Student: The target is an HNH nuclease domain-containing protein from Bacillota, possibly just one domain of it: MFDYYHRKWKKKQKHILRLDKYKDRVAAMYGRTEEATTVHHIYPAEEYPEYAWCDWNLISVSQGSHNKLENRKTGELTVLGRQLMDITIPGRDWRNKA

The starting binder is an antibody Fv: VH: DVQLQESGPSLVKPSQTLSLTCSVTGDSTRSNRWSWIRKFPGNRLEYMGYVIGRGFTQYNPSLKSRISITRDTSKNQYYLDLNSVTTEDTATYYCANISTSYWGQGTLVTVSA VL: DIVLTQSPATLSVTPGNSVSLSCRASQSVSSYMHWYQQKSHESPRLLIKANNKLMSGIPSRFSGSGSGTDFTLSINSVETEDFGMYFCQQISDMQRTFGGGTKLEIK

This is the structural model for those sequences.
């Protein structure tokens, strides 16, 4: 199991939130501005440990967006979570090419 | 009801490219993770690599740049090419979706002069 | 490179008794360990993923435990259908290394 409580992860999570300027990047895809409070693994860490620490696999979200992407009790991806995974190309920097 | 089936030559000469096809029914190669695994004589297993639905691949570093895994979603197939084979590549080759535990039956490929 | 050492190489057991199969990693793999069964003339079957998650359709007599470098597959009350080869596999890196296997055979 991925250790979401490890200090190394807490540091990475804070870094990703800063990289995303504490904005929910999923809400932004739908034209909404919302604050991000957590970081979601696009490709699940348990199935893709090789991607678990990659910036392209980490996306800042609000709790509302996180609940839409992942079942809170099971940790499994919802249909929307799978759709986000399916459009995300490993290794491609989607975050910032202005 | 997902089924995977390997096909390809059973005999390949050293220095040639080993080419195998995995045909998938009951699921789409456009999504999920599709792997190749091989079993050497003596019951040693080796993970070779995978392709995911958008065509991205990850390979076992031990196979270096000899391996290529590709797919054709219109035929619902994915492929293994292993270049510059030697007798040490003699093995039973499996295609699999490991996370759902769907495997092909395996195909023995012998590399011999 | 991560090396997995399975022990024993062969384990003889009378049906009804319980067994434990060992897998030791040369470096920590956290909980990234899979366990497989392979019977003669069959494809491998995933029994347990992520150390302790039993796959659908696998009997509850199978369980996994451990973390880091030392992992155990336990079979409570072995049945005749359980005889065959068992492999561990680490998935913490792209080598996704398999252990050498343990043969479970009737005593």
């Amino acid at each position: 199991m991925f250790d979401y409580y490890h200090r190394k992860w807490k540091k990475k999570q804070k870094h990703i939130l800063r990289l995303d300027k504490y904005k929910d990047r999923v809400a932004a895809m739908y034209g909404r501005t919302e604050e991000a409070t957590t970081v979601h693994h696009i490709y699940p860490a348990e199935e893709y440990p090789e991607y678990a620490w990659c910036d392209w696999n980490l996306i800042s979200v609000s709790q509302g967006s996180h609940n839409k992407l992942e079942n809170r009790k099971t940790g499994e991806l919802t249909v929307l979570g799978r759709q986000l995974m399916d459009i995300t190309i490993p290794g491609r920097d989607w975050r910032n090419k202005a | 009801d997902v089924q995977l089936q390997e096909s390809g030559p059973s005999l390949v000469k050293p220095s040639q490219t080993l080419s195998l096809t995995c045909s998938v029914t009951g699921d789409s190669t456009r999504s999920n993770r599709w792997s190749w695994i091989r079993k050497f004589p003596g019951n040693r297993l080796e993970y070779m690599g995978y392709v995911i639905g958008r065509g991205f691949t990850q390979y076992n570093p031990s196979l270096k740049s000899r391996i290529s895994i590709t797919r054709d979603t219109s035929k619902n197939q994915y492929y293994l090419d292993l270049n510059s084979v030697t007798t040490e590549d003699t093995a039973t080759y499996y295609c699999a979706n490991i996370s759902t535990s769907y495997w092909g039956q395996g195909t023995l490929v012998t590399v011999s002069a | 490179d991560i090396v997995l050492t399975q022990s024993p190489a062969t384990l003889s057991v009378t049906p009804g008794n319980s067994v434990s199969l060992s897998c030791r990693a040369s470096q920590s793999v956290s909980s990234y360990m899979h366990w497989y069964q392979q019977k003669s003339h069959e494809s491998p079957r995933l029994l347990i993923k992520a150390n302790n998650k039993l796959m659908s359709g696998i009997p509850s007599r199978f369980s996994g435990s451990g973390s880091g470098t030392d992992f155990t597959l336990s079979i409570n009350s072995v049945e005749t259908e359980d005889f065959g080869m068992y492999f561990c596999q680490q998935i913490s890196d792209m080598q996704r290394t398999f252990g050498g296997g343990t043969k479970l055979e009737i005593k």

Where does it sit?

Tutor: On a patch combining acidic Glu46, Glu47 and Glu50 with the rings of Tyr43, Tyr48, Pro49 and Tyr51, plus Met1 and the stretch from Arg82 to Pro90. Target residues have no prefix; H: and L: mark the binder's heavy and light chains, each numbered sequentially. All structures and effects here come from comparing computed models, not from measurement.

Student: What does H:Ser31Arg + H:Arg33Tyr + L:Ser30Gly do?

Tutor: H:Arg33 starts with a salt bridge to Glu47, a hydrogen bond to its backbone and packing against Tyr48. H:Ser31 grazes Asp86, and L:Ser30 grazes Met1. Predicted affinity decreases sharply, leaving no reliable pose. Losing the charge pair is a plausible cause.

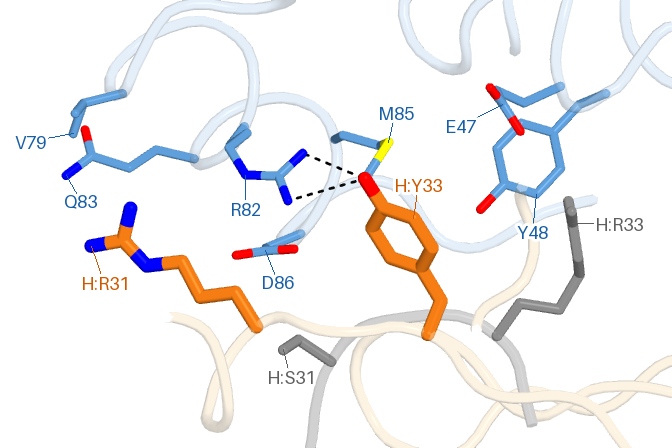
H:Arg33Tyr and H:Ser31Arg near Glu47, Tyr48 and Asp86, with old side chains gray, new ones orange and target residues blue. These views use one predicted model apiece and draw its polar contacts as dashes; only those that persist from model to model count as bonds in the text.

Student: And H:Arg33Lys + H:Gly53Asn + H:Gln58Val?

Tutor: Besides that arginine, this replaces H:Gln58, which rests on Tyr51, and H:Gly53, which has no regular partner. The modelled interaction gets weaker, and the pose is uncertain. Lysine keeps the charge, so arginine's reach and hydrogen bonding may matter, though either other change could be responsible.

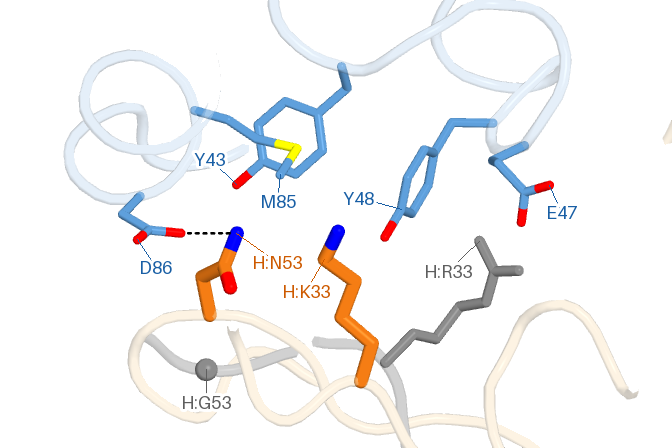
H:Arg33Lys and H:Gly53Asn near Tyr43, Glu47 and Tyr48.

Student: What about H:Ser31Arg + H:Ile52Leu + H:Arg54Asn?

Tutor: H:Ile52 lies against Tyr43 and Pro90, H:Ser31 skims Asp86, and H:Arg54 skims Asp86, Ile87 and Ile89. Predicted affinity increases, making this the working design. H:Asn54 hydrogen-bonds to Tyr43 and the Thr88 backbone and leans on Ile89. H:Leu52 adds Tyr48, and H:Arg31 settles against Asp86. A short amide probably fits these polar groups better than a long arginine.

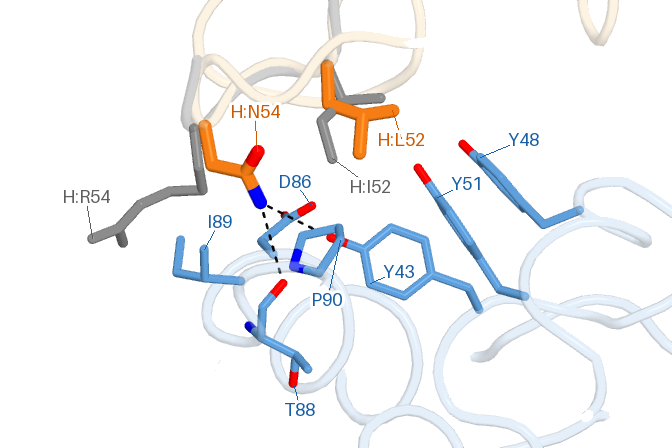
H:Ile52Leu and H:Arg54Asn among Tyr43, Tyr48, Thr88 and Pro90.

Student: How does H:Ser99Asn + L:Tyr32Arg + L:Ile91Leu compare with that?

Tutor: L:Tyr32 hydrogen-bonds to the Ala45 backbone and covers Glu46 and Pro49, which L:Ile91 brushes; H:Ser99 just reaches Glu47. The modelled interaction gets much weaker, with no dependable pose. Arginine may be a poor substitute for a ring over Pro49, despite the acids nearby.

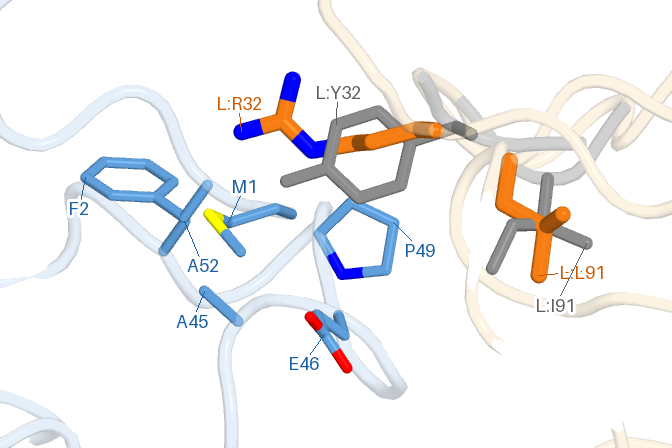
L:Tyr32Arg and L:Ile91Leu beside Ala45, Glu46 and Pro49.

Student: And L:Tyr32Met + L:Ile91Trp + L:Ser92Ile?

Tutor: All three old residues border Pro49, L:Ser92 only faintly. Predicted affinity holds about level, so the working design stays. L:Met32 keeps the packing without the Ala45 bond, L:Trp91 meets Pro49 and bonds to the Glu47 backbone, and H:Arg31 loses its Asp86 packing. Gains and losses may cancel.

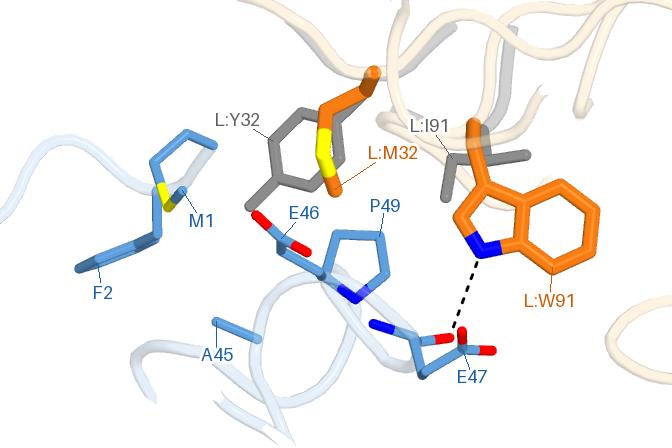
L:Tyr32Met and L:Ile91Trp beside Glu46, Glu47 and Pro49.

Student: What happens with H:Ile98Asp + L:Ser92Ile + L:Met94Pro?

Tutor: H:Ile98 has no lasting target contact, L:Ser92 grazes Pro49, and L:Met94 rests on Glu50. The modelled interaction gets stronger, and all three changes carry forward. Of the new residues, only L:Ile92 even brushes the target. Elsewhere, hydrogen bonds shift: H:Arg33 trades the Glu47 backbone for Tyr48, H:Gln58 gains Glu50 and Tyr51, and H:Tyr50 releases Glu50. H:Leu52 also leaves Tyr48. Altered loop shape could be responsible, but the contacts give no clear explanation.

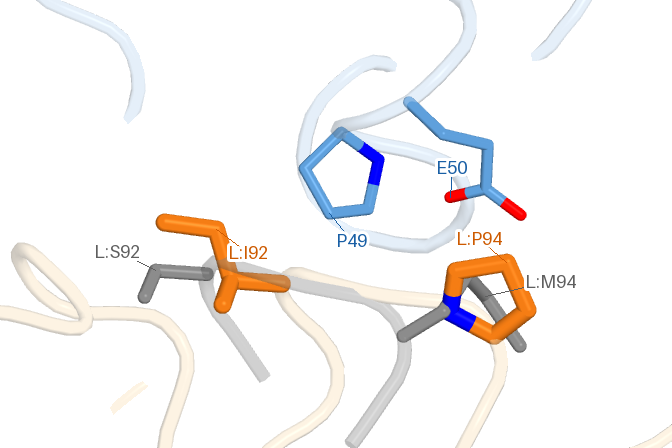
L:Ser92Ile and L:Met94Pro near Pro49 and Glu50.

Student: Take H:Arg31Asn + H:Tyr50Met + L:Ser31Asn.

Tutor: H:Arg31 lies against Asp86, while H:Tyr50 hydrogen-bonds to Tyr51 and L:Ser31 to the Met1 backbone. There is a large decrease in predicted affinity. Both bonds vanish, as does the one from H:Arg33 to Tyr48. L:Asn31 still packs against Met1, but H:Asn31 and H:Met50 hardly reach their partners. Methionine's lack of a hydroxyl probably contributes.

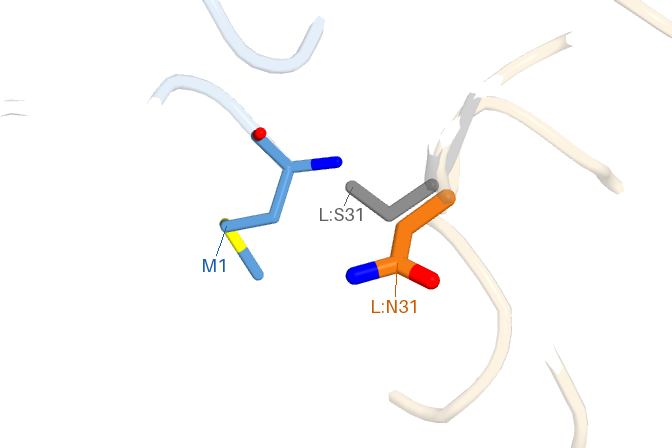
L:Ser31Asn next to Met1.

Student: And H:Arg31Thr + H:Phe56Gln + L:Ile91Ser?

Tutor: H:Arg31 meets Asp86, H:Phe56 covers Pro90, and L:Ile91 now presses on Glu47 and Pro49. The modelled interaction gets far weaker, and no trustworthy pose emerges. Polar replacements likely sacrifice nonpolar packing over the prolines.

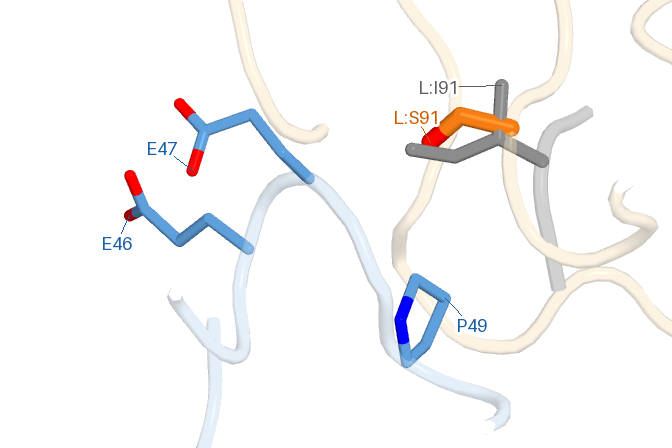
L:Ile91Ser near Glu46, Glu47 and Pro49.

Student: What of H:Arg33Asp + H:Leu52Asn + H:Phe56Leu?

Tutor: H:Arg33 holds Glu47 and Tyr48; H:Leu52 touches Tyr43 and shares Pro90 with H:Phe56. Predicted affinity decreases greatly. The pose is unresolved, but aspartate would probably repel Glu47, and asparagine would offer Pro90 less hydrophobic surface.

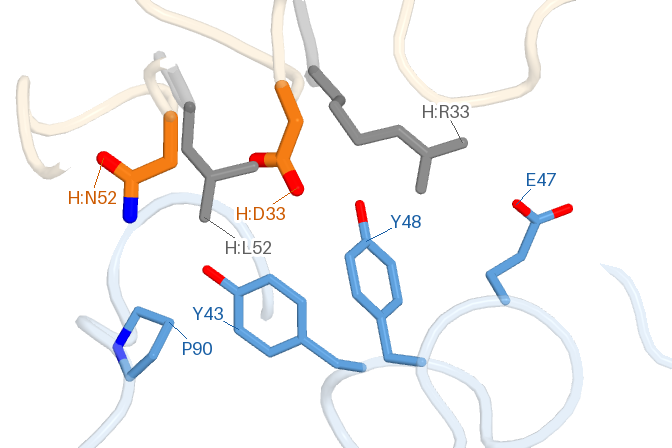
H:Arg33Asp and H:Leu52Asn laid onto the earlier design's pose, near Tyr43, Glu47 and Pro90.

Student: How about H:Arg31Ser + L:Met33Leu + L:Gln95Pro?

Tutor: Only H:Arg31 consistently touches the target, at Asp86. Predicted affinity increases, and this candidate becomes the working design. The restored H:Ser31 hydrogen-bonds to Asp86 and lies against Arg82. L:Leu33 and L:Pro95 stay off the target but may reposition their neighbours: L:Tyr32 gains Met1 packing and a bond to the Phe2 backbone, and L:Pro94 meets Glu50. H:Gln58 loses its hydrogen bonds. No single change can be credited.

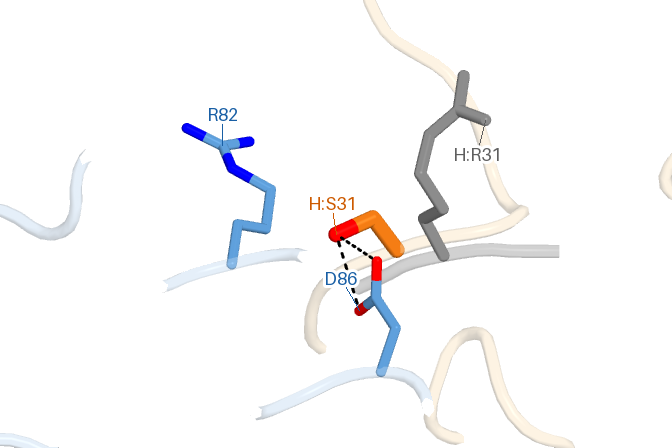
H:Arg31Ser beside Arg82 and Asp86.

Student: And H:Arg33Met + H:Gln58His + L:Ile91Tyr?

Tutor: H:Arg33 engages Glu47 and Tyr48, H:Gln58 skims Glu50 and Tyr51, and L:Ile91 sits on Pro49. A much weaker modelled interaction results. H:Met33 keeps only the Tyr48 packing, H:His58 finds no partner, and L:Lys53 slips off Met1. L:Tyr91 adds a bond to the Glu46 backbone, apparently too little to offset the missing salt bridge.

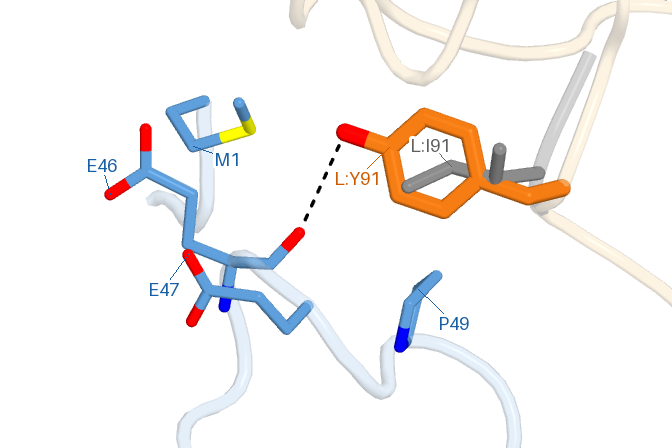
L:Ile91Tyr near Glu46, Glu47 and Pro49.

Student: What does H:Asn32Gly + H:Ser99Asp + L:Ile92Val do?

Tutor: The old contacts are all light: H:Asn32 with Arg82, Met85 and Asp86, H:Ser99 with Glu47, and L:Ile92 with Pro49 and Glu50. Predicted affinity decreases. H:Asp99 bonds to Tyr48 but puts negative charge beside Glu47, while H:Arg33 moves its salt bridge to Glu50 and L:Tyr32 loses its Ala45 bond. Repulsion plausibly disturbs the network.

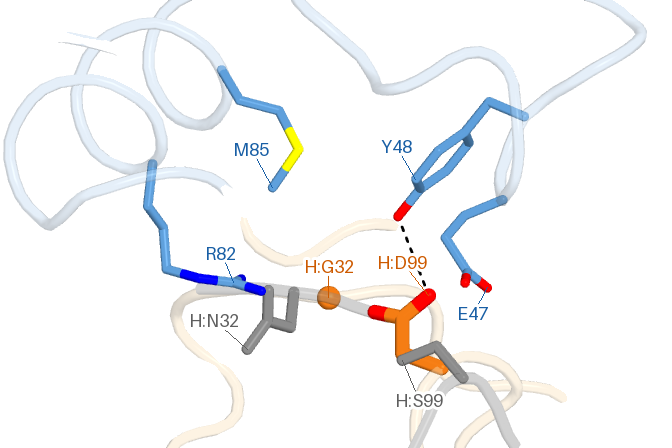
H:Asn32Gly and H:Ser99Asp near Glu47, Tyr48 and Arg82.

Student: Consider H:Arg33Gln + H:Phe56Tyr + L:Ser31Pro.

Tutor: Their respective partners are Glu47 and Tyr48, Pro90, and the Met1 backbone. The modelled interaction gets much weaker. H:Tyr56 still covers Pro90, but H:Gln33 merely rests on Tyr48 and L:Pro31 cannot donate a hydrogen bond. Bonds to Asp86 and Phe2 also disappear. These polar losses seem the likeliest cause.

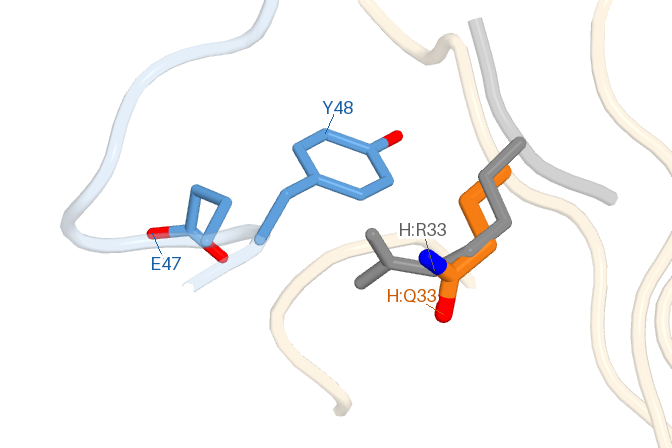
H:Arg33Gln beside Glu47 and Tyr48.

Student: And H:Arg30Ser + H:Arg33Pro + H:Leu52Tyr?

Tutor: H:Arg30 grazes Asp86, H:Arg33 pairs with Glu47, and H:Leu52 fits against Tyr43 and Pro90. Predicted affinity decreases steeply, without a credible pose. Proline removes the charge and may distort the loop, while tyrosine may crowd the leucine's niche.

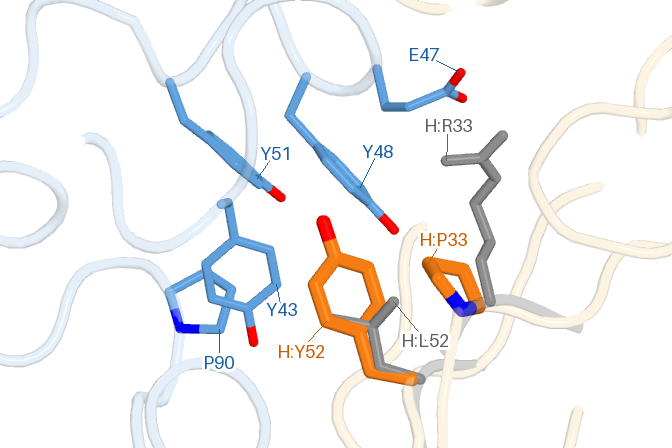
H:Leu52Tyr and H:Arg33Pro laid onto the earlier design's pose, near Tyr43, Glu47 and Pro90.

Student: What about H:Gln58Trp + L:Ser31Pro + L:Tyr32Phe?

Tutor: H:Gln58 brushes Glu50 and Tyr51. L:Ser31 bonds to the target backbone at Met1, and L:Tyr32 at Phe2 and Ala45. Here the modelled interaction gets far weaker. L:Phe32 still covers Glu46 and Pro49 and L:Pro31 touches Met1, but those backbone bonds are gone, suggesting that the hydroxyls matter. H:Trp58 stays clear of the target, and H:Arg33's salt bridge shifts to Glu50.

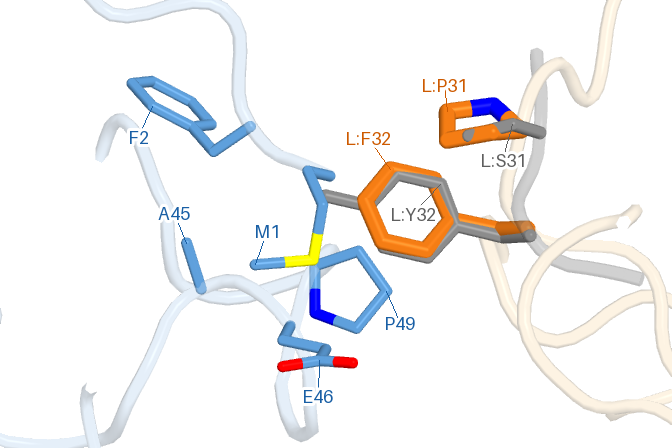
L:Tyr32Phe and L:Ser31Pro near Met1, Phe2, Ala45 and Pro49.

Student: How does H:Arg33Tyr + H:Asn54Leu + H:Ser99Gly fare?

Tutor: H:Arg33 bridges to Glu47, which H:Ser99 skims, and H:Asn54 bonds to Tyr43 and the backbone of Asp86 and Thr88. Predicted affinity decreases markedly, and the binder cannot be placed reliably. Leucine's side chain makes no hydrogen bonds and tyrosine carries no charge, so both anchors probably suffer.

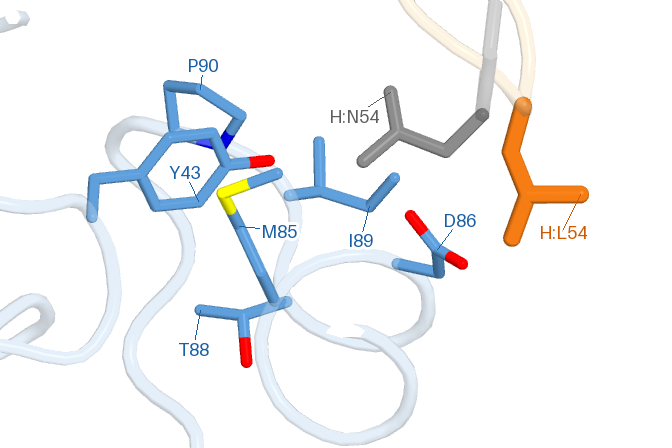
H:Asn54Leu laid onto the earlier design's pose, near Tyr43, Asp86 and Thr88.

Student: And H:Asp27Gln + H:Asn32Glu + H:Phe56His?

Tutor: H:Asp27 has no regular partner, H:Asn32 brushes the Arg82 area, and H:Phe56 covers Pro90. The modelled interaction is essentially unchanged, so the working design stands. H:Glu32 forms a salt bridge with Arg82, H:His56 keeps Pro90, and L:Lys53 loses Met1. An added charge pair need not bring a net gain.

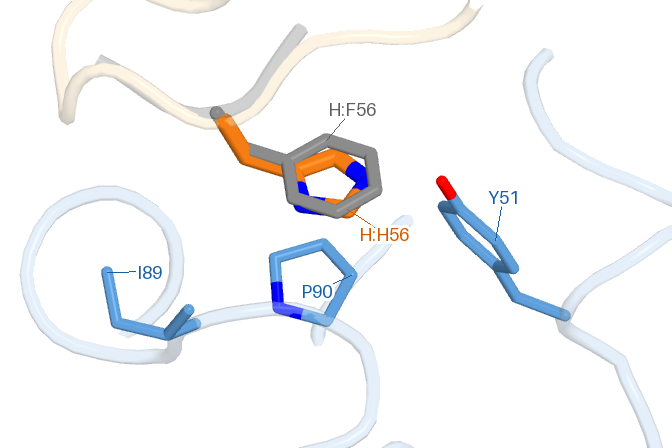
H:Phe56His near Tyr51, Ile89 and Pro90.

Student: What happens with H:Phe56Trp + L:Ser31Tyr + L:Ile92Thr?

Tutor: H:Phe56 rests on Pro90, L:Ser31 bonds to Met1, and L:Ile92 grazes Pro49 and Glu50. Predicted affinity decreases. H:Trp56 and L:Thr92 keep the same partners, while L:Tyr31 packs against Met1 and Phe2 and bonds to their backbones. L:Tyr32 loses both residues, so the larger neighbour may be displacing it.

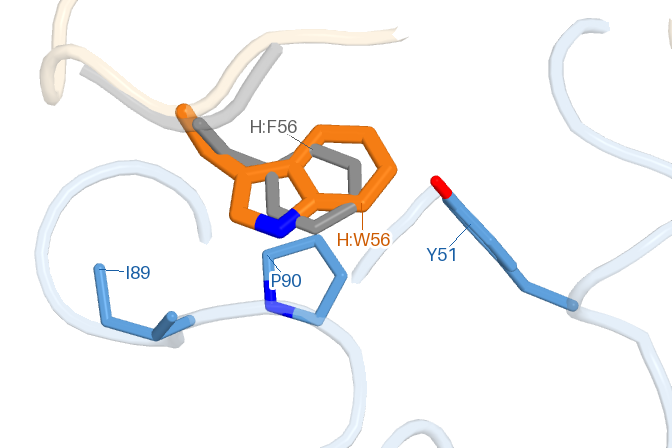
H:Phe56Trp near Tyr51, Ile89 and Pro90.

Student: Which design comes out best overall?

Tutor: The one carrying H:Ile52Leu + H:Arg54Asn + H:Ile98Asp + L:Met33Leu + L:Ser92Ile + L:Met94Pro + L:Gln95Pro. Its modelled interaction is far stronger than the starting design's, with a confidently predicted interface. Its sequence is: VH: DVQLQESGPSLVKPSQTLSLTCSVTGDSTRSNRWSWIRKFPGNRLEYMGYVLGNGFTQYNPSLKSRISITRDTSKNQYYLDLNSVTTEDTATYYCANDSTSYWGQGTLVTVSA VL: DIVLTQSPATLSVTPGNSVSLSCRASQSVSSYLHWYQQKSHESPRLLIKANNKLMSGIPSRFSGSGSGTDFTLSINSVETEDFGMYFCQQIIDPPRTFGGGTKLEIK

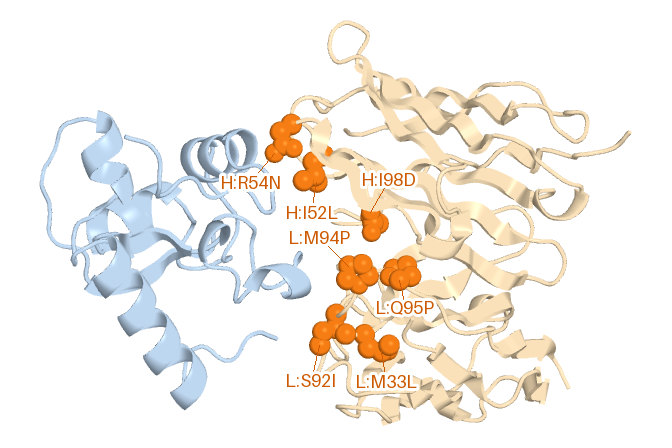
The whole final complex, with the target pale blue, the binder pale orange and side chains that differ from the start as orange spheres.

Student: So what does this target want from a binder?

Tutor: The predictions favor positive charge facing the acids: H:Arg33 and L:Lys49 at Glu47, and L:Arg96 at Glu50. Every candidate replacing H:Arg33 has lower predicted affinity, even with lysine. They also favor nonpolar cover for the prolines, from H:Leu52 and a ring such as H:Phe56 at Pro90, and from L:Tyr32 and L:Ile91 at Pro49.

Hydrogen bonds complete the fit: compact H:Asn54 to Tyr43 and nearby backbone, H:Ser31 to Asp86, L:Ser31 to Met1, H:Tyr50 to Tyr51, and L:Tyr32 to the Phe2 and Ala45 backbones. L:Pro94 and L:Pro95 may help by shaping their loop.

Because the changes come in groups, each role is an inference. Still, the predictions argue against placing an acid beside Glu47, swapping the packing over the prolines for small polar side chains, removing those hydrogen-bonding groups, or adding bulk at H:Leu52 or L:Ser31.